# Recognizing the nonpolar cleft of lupin leghemoglobin

A site that combines nonpolar side chains with charges and exposed backbone poses a double problem. A binder must cover the greasy surface while compensating any polar group that it takes away from water. Leghemoglobin-1, an oxygen-binding protein from the root nodules of Lupinus luteus, presented such a site to a 64-residue minibinder. Each effect reported here rests on a computed assessment of a predicted structure, and nothing was measured.

Target sequence: GVLTDVQVALVKSSFEEFNANIPKNTHRFFTLVLEIAPGAKDLFSFLKGSSEVPQNNPDLQAHAGKVFKLTYEAAIQLQVNGAVASDATLKSLGSVHVSKGVVDAHFPVVKEAILKTIKEVVGDKWSEELNTAWTIAYDELAIIIKKEMKDAA

Starting binder: EDELNFDDEQLERLEKMMKDFFGDDFEKFFGDPEDFSFVKLKKENPEGAQLLLVLFFHFKLANQ

Co-folded model of the target and the binder:
Amino acid sequence: GVLTDVQVALVKSSFEEFNANIPKNTHRFFTLVLEIAPGAKDLFSFLKGSSEVPQNNPDLQAHAGKVFKLTYEAAIQLQVNGAVASDATLKSLGSVHVSKGVVDAHFPVVKEAILKTIKEVVGDKWSEELNTAWTIAYDELAIIIKKEMKDAA
Amino acid sequence: EDELNFDDEQLERLEKMMKDFFGDDFEKFFGDPEDFSFVKLKKENPEGAQLLLVLFFHFKLANQ
């Protein structure tokens, strides 16, 4: 499939490590978003008069955690779809495959923040294959999210 | 590239959707909803408007 069994296992293992400390890892994710896109600080009322993401904010923890969960679920779908191929699936996988190496300019901040968070979470267990697996999963998710944004507007 | 280039009417629909999604929590994240406008935000901080829409749809899809 689009993701190998080894790649999915790496995503699953690193997602489990992320979940082992949601307060720390979600705080780190948002901190990275603001480091990558400093202009975003003006968007959030909880940062007025502060340069730091709040350490203990359950709403931030819940929202950030769901971003990683959604990306993990995309990886599972890519494994399952790759195991059950058809002419229609091959066309869909072909479309996903063609776009997997293309970074969409609208999503680079979230993608980079996810990849950097996972790298820090796993530390010495990090590998190029792990990074590739999360990249493939997120790029597919980004296509779906773009479709949702276009349809909703 | 242009698929995220929304006109004012589209931005107003997305703004309402975001306010409805966050409900009472909207103020905690973004300030007074009566003072919030995506049309104005796109003009003043277009990169920030784009990031906020992307983040919002990550949250929205995750809650479906």

The binder's first helix lay against the target's C-terminus, its second met the target around Ser45 and Asp59, and its fourth ran through a cleft lined by target Val67, Phe107 and Ile145. Each step made one or more changes to the template, meaning the best binder up to that point.

## Polar contacts around the cleft

The R13M/E27Q/N63G variant was predicted to be a far weaker binder than the starting template. Binder Arg13 had hydrogen-bonded to the backbone of target Ala153, the backbone of binder Glu27 to target Ser45, and binder Asn63 to target Lys66. The variant could not be placed reliably on the target, and no single change could be blamed.

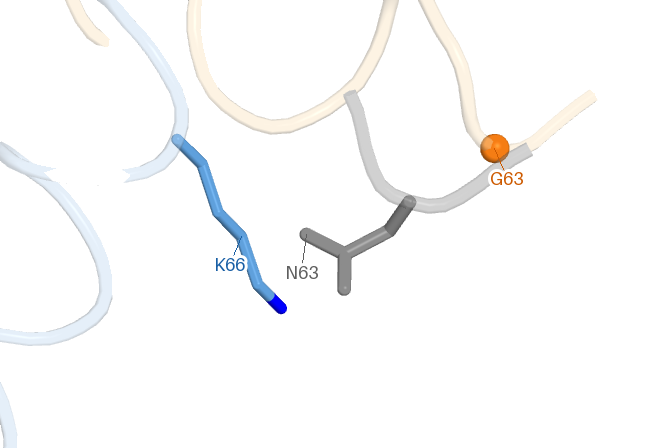
N63G, overlaid on the earlier pose beside target Lys66, with the old side chain gray, the new residue orange and the target blue. Each close-up shows one of several predicted models, with close polar atoms joined by dashes; a bond that most other predictions lack is treated as absent in the text.

Carrying K28F, the binder formed a much weaker modelled interaction than the template did. Its Lys28 had made a salt bridge with target Asp59 and a backbone hydrogen bond to target Ser45, whereas the variant had no dependable pose. In this template, the lysine may have offset the repulsion between binder Asp25 and target Asp59.

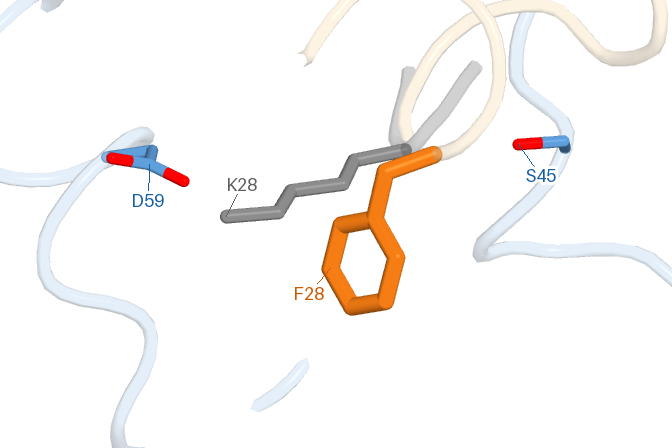
K28F, overlaid on the earlier pose, with target Ser45 and Asp59.

Predicted binding improved with G48A/H58M/N63D, and this variant became the template. Binder Ala48 rested on target Ala40, where glycine had only grazed target Leu43. Binder Met58 gave up the histidine's hydrogen bond to target Tyr138 and lay against target Val67, Leu70 and Ile145, a suitable setting for a flexible nonpolar chain. Binder Asp63 turned a hydrogen bond with target Lys66 into a salt bridge. This step alone could not apportion the credit.

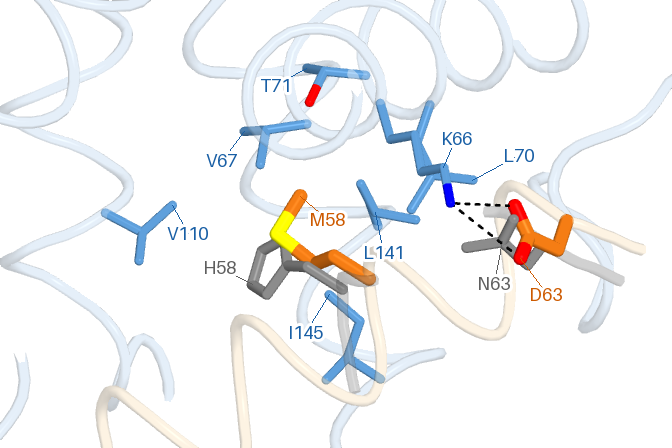
H58M and N63D, with target Lys66, Val67, Leu70 and Ile145.

## The second helix and its adjoining loop

D25L strengthened predicted binding and was carried forward. Binder Asp25 had held a negative charge close to target Asp59, while leucine packed against that same residue. The gain probably came from relieving the repulsion, perhaps helped by the new contact.

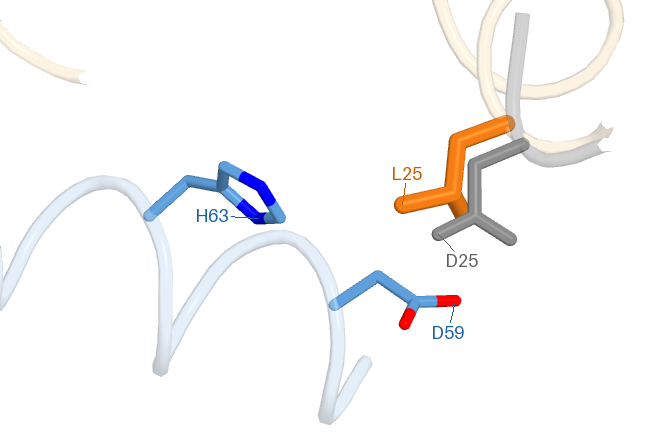
D25L beside target Asp59 and His63.

The G31H variant was a far weaker binder than the template in the prediction. Gly31, in a binder loop, had made a backbone hydrogen bond to target Ser45. Histidine instead bonded to the backbone of target Phe46 and Leu47 and touched target Phe46 and Lys48. Meanwhile binder Phe29 and Phe30 lost their respective contacts with target Phe46 and Phe44, suggesting that the new bonds came at the expense of more valuable aromatic packing.

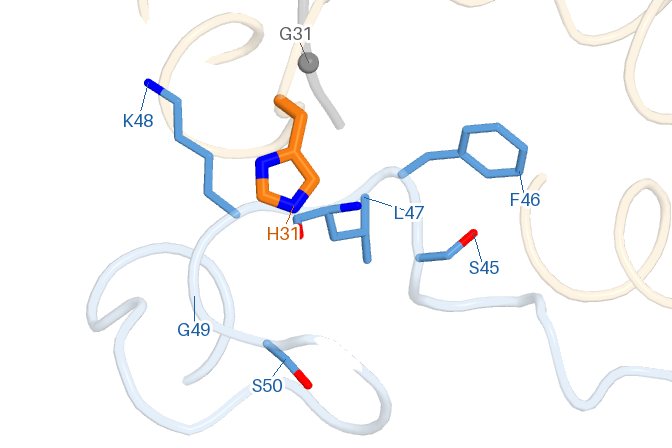
G31H, with the old binder overlaid on the new pose, along target Ser45 to Ser50.

## Along the fourth helix and toward the target's C-terminus

With L25A/F59V/A62V, the computed interaction was much weaker than the template's. Binder Ala25 no longer reached target Asp59. The two valines kept the target partners of their predecessors, His63 and Lys66 for binder position 59, and Lys66 and Leu70 for position 62. Branching close to the backbone makes valine a poor helix former, which may have added to the cost, but the changes were not tested separately.

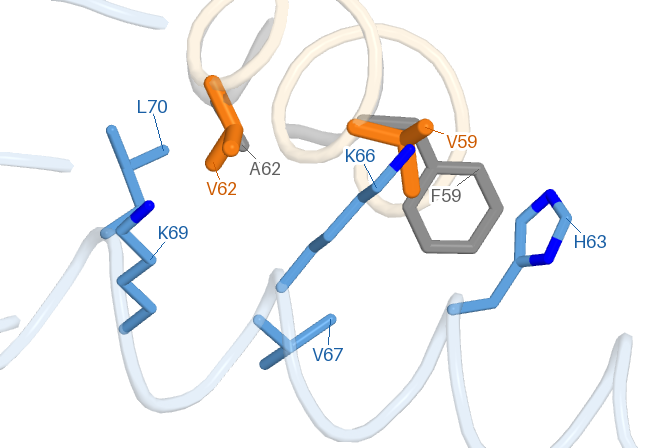
A62V and F59V, with target His63, Lys66 and Leu70.

Predicted binding held about steady with Q50I, and the template was retained. Binder Gln50 had lain against target Phe107, which isoleucine only brushed. That contact apparently contributed little.

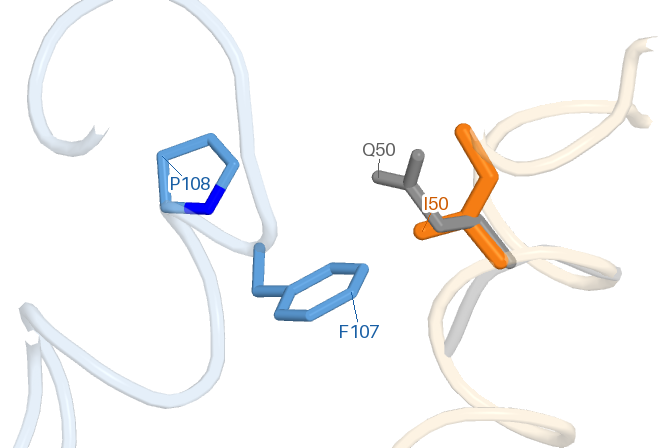
Q50I near target Phe107 and Pro108.

A48N left modelled binding essentially unchanged and was not adopted. In place of alanine's packing on target Ala40, asparagine hydrogen-bonded to the backbone of target Gly39 and Ala40 and touched target Leu43. However, binder Asn45 lost its own bond to target Gly39, and binder Glu47 left target Ala37. The gains and losses plausibly cancelled.

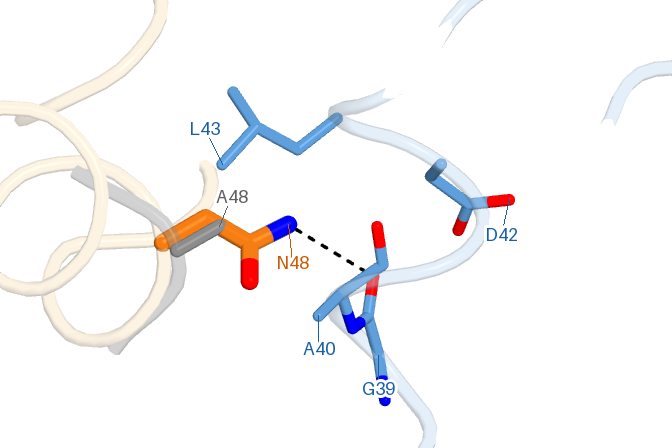
A48N with target Gly39, Ala40 and Leu43.

The M17F/E47A/M58F variant was expected to bind far more weakly than the template. Binder Phe17 still met target Ala152, while Ala47 lost the glutamate's contacts with target Ala37 and Val109. Binder Phe58 kept methionine's partners and added target Val110, Tyr138 and Leu141. A rigid ring may have crowded the cleft, although either accompanying change could have been responsible. Touching more of the target did not ensure a better design.

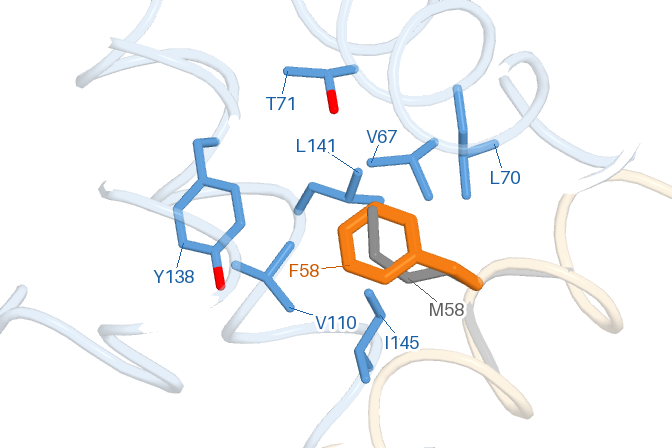
M58F among target Val67, Leu70, Val110, Tyr138, Leu141 and Ile145.

Carrying L4E/L14F/L52D, the binder had a much weaker predicted interaction with the target. Its Leu4 had covered target Lys146, Met149 and Lys150, its Leu14 target Ala152 and Ala153, and its Leu52 target Leu43. No trustworthy pose emerged for the variant. Placing a carboxylate against a target leucine was one possible cause, and added bulk at binder position 14 was another.

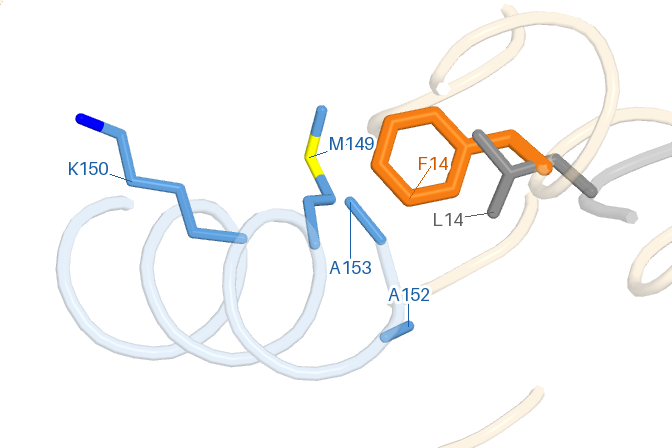
L14F with target Met149, Lys150, Ala152 and Ala153.

## The rim around target Phe46 and the neighboring cleft

The computed verdict on K28F, now made in the current template, was improved binding, and the change was kept. Phenylalanine gave up lysine's salt bridge with target Asp59 but spread over target Phe46, Asn57, Asp59 and Leu60. Its backbone hydrogen bond moved from target Ser45 to the backbone of target Phe46.

The same change had been very damaging in the starting design. A reasonable inference is that D25L had made the positive charge dispensable by removing a nearby acid, although G48A/H58M/N63D had also entered in the meantime.

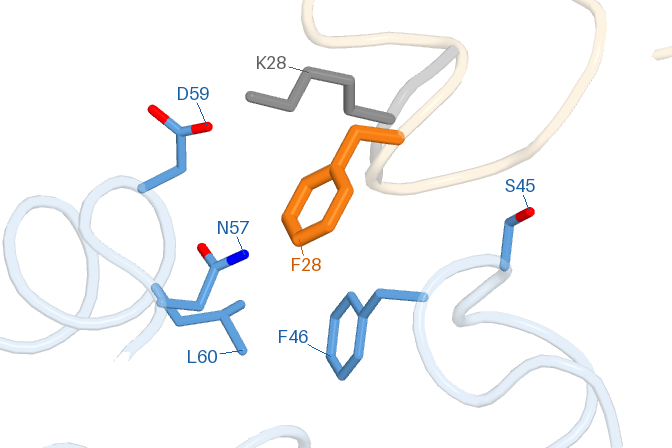
K28F with target Ser45, Phe46, Asn57, Asp59 and Leu60.

A48L weakened predicted binding. Leucine retained alanine's contacts with target Ala40 and Leu43 and reached target Gly39, but binder Asn45 lost its hydrogen bond there, and binder Leu51 left target Phe44. Asparagine at position 48 had displaced the same bond while supplying replacements. Leucine's side chain could not, which may explain the difference.

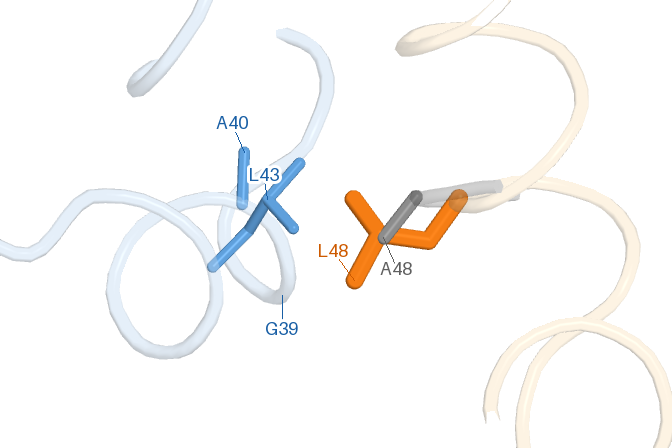
A48L beside target Gly39, Ala40 and Leu43.

The M58H variant was modelled as a far weaker binder than the template. The restored histidine regained its hydrogen bond to target Tyr138 and its contacts with target Phe107 and Val110, but lost target Leu70. Binder Gln50, Leu51 and Val54 also each lost packing. This reversal isolated the value of methionine in this template. Its pliable chain probably fitted the nonpolar cleft better than a stiff, polar ring.

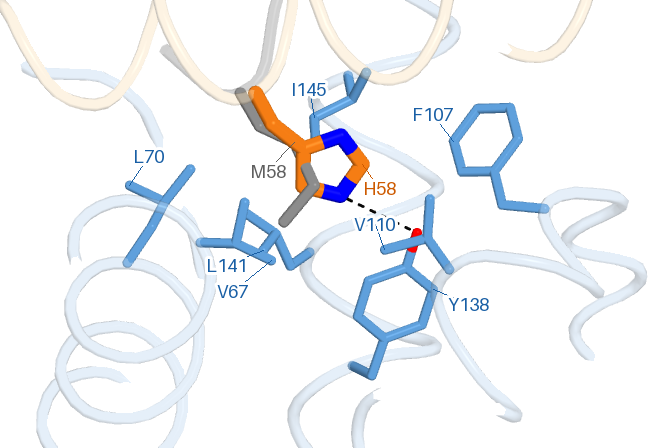
M58H among target Val67, Leu70, Phe107, Val110, Tyr138 and Ile145.

With F29L, the predicted interaction fell far below that of the template. Binder Phe29 had spanned target Phe46, Leu60 and His63. Leucine kept the backbone bond to target Ser45 but packed only against Phe46, and neighboring binder Phe28 lost its backbone bond. The aromatic ring seemed necessary both to bridge these target residues and to hold its neighbor in place.

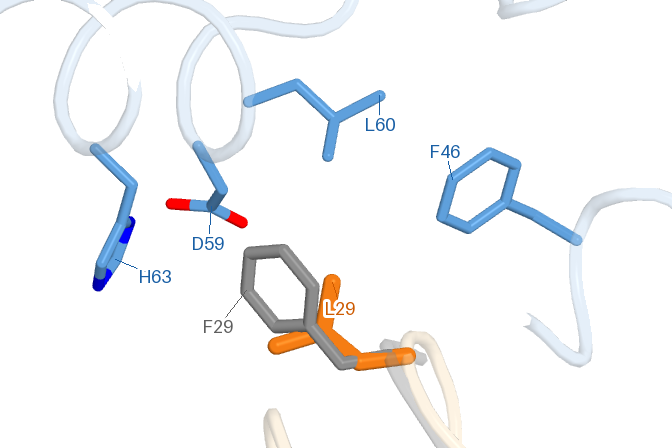
F29L with target Phe46, Asp59, Leu60 and His63.

## The flanks of the site

Computed binding worsened greatly with R13F/E47V/Q50V. Binder Arg13 had bonded to the backbone of target Ala153, while binder Glu47 and Gln50 had touched target Ala37 and Phe107, respectively. The variant's position was too uncertain for new contacts to be read. The earlier tolerance of isoleucine at position 50 pointed tentatively toward the other changes.

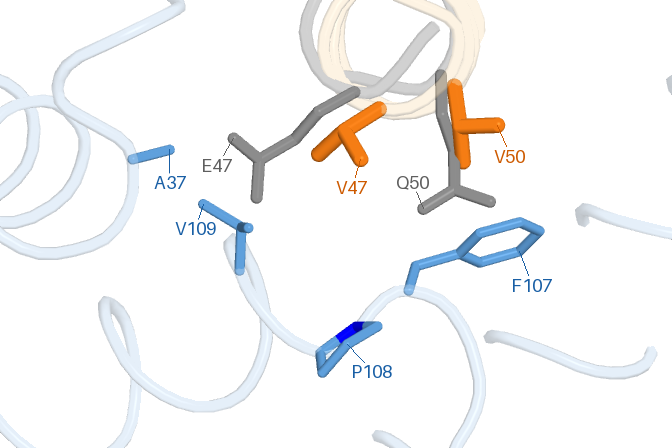
Q50V and E47V, overlaid on the earlier pose, with target Ala37, Phe107, Pro108 and Val109.

E1V/L14M/A48F sharply weakened predicted binding. Binder position 1 lost a marginal contact with target Pro108, and binder Met14 kept target Ala153 but not Ala152. Binder Phe48 met target Ala40 and Leu43 as alanine had, yet the bond from binder Asn45 to target Gly39 disappeared again. This resembled A48L, though the effect of the phenylalanine was not isolated.

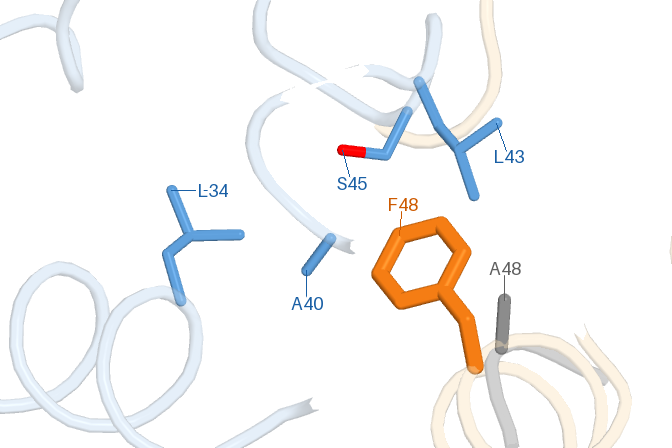
A48F with target Leu34, Ala40, Leu43 and Ser45.

## The second helix beside target Ser45

The F30T variant was predicted to be a much weaker binder than the template. Binder Phe30 had covered target Leu43 and Phe44, whereas threonine only skimmed target Leu43 and Ser45. Binder Phe29 picked up contact with target Phe44, but this apparently could not make up for removing a large nonpolar surface.

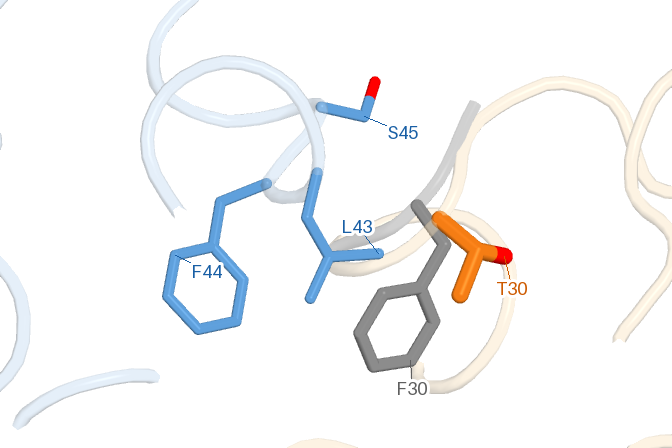
F30T beside target Leu43, Phe44 and Ser45.

Carrying F29Y, the binder formed a modelled interaction that roughly matched the template's, so phenylalanine stayed. Tyrosine preserved the packing on target Phe46, Leu60 and His63 and added hydrogen bonds to target His63 and the backbone of target Asp59. Those bonds may only have repaid the cost of taking the hydroxyl out of water. Together with F29L, this suggested that the ring was what mattered.

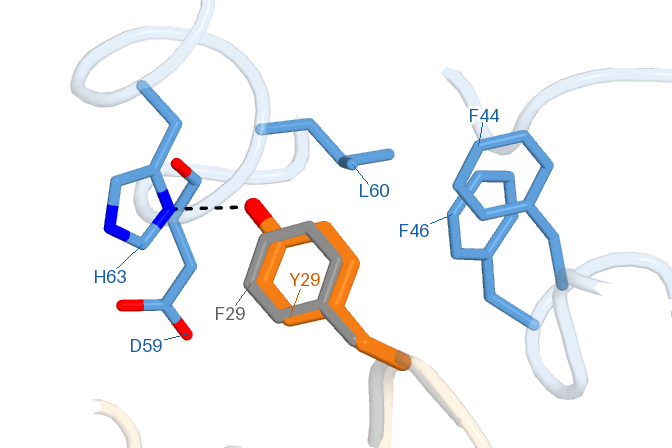
F29Y with target Phe46, Asp59, Leu60 and His63.

Predicted binding worsened with E27L, and the change was discarded. Both glutamate and leucine at this binder position made only glancing contact with target Ser45, so the contacts did not explain the loss.

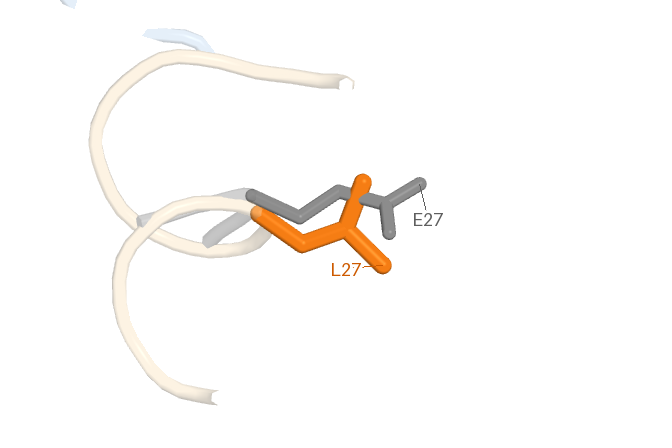
E27L on the binder, with no target residue near enough to be drawn.

## What the site asked of a binder

The best design carried D25L/K28F/G48A/H58M/N63D. It was predicted to bind far better than the starting design, through a confidently modelled interface.

Final binder: EDELNFDDEQLERLEKMMKDFFGDLFEFFFGDPEDFSFVKLKKENPEAAQLLLVLFFMFKLADQ

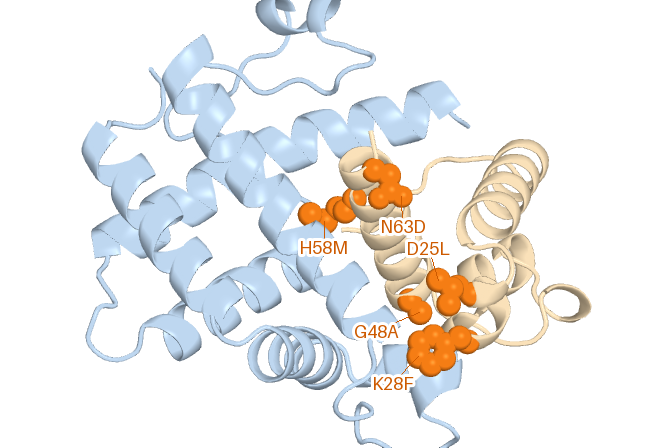
The final complex, with the target pale blue, the binder pale orange and the side chains that differ from the start as orange spheres.

In the cleft, the predictions favored flexible, nonpolar methionine at binder position 58, against target Val67, Leu70 and Ile145. On the rim they favored aromatic rings, with phenylalanine or tyrosine at binder position 29 and phenylalanine at 30. Near target Asp59 they preferred leucine to an acid at binder position 25, and phenylalanine at 28 helped only in the template that already held that leucine and the other retained changes. Alanine at binder position 48 and aspartate at 63, facing target Lys66, belonged to the favored design, although neither was shown to bring a gain alone.

The predictions argued against shrinking the rings at binder positions 29 and 30, and against histidine at 31 or 58, leucine at 27 and bulky nonpolar residues at 48. Added hydrogen bonds brought no net benefit in the single changes that introduced them. Overall, the favored binder covered the nonpolar surface with side chains that fitted it, kept like charges apart and left neighboring contacts largely intact.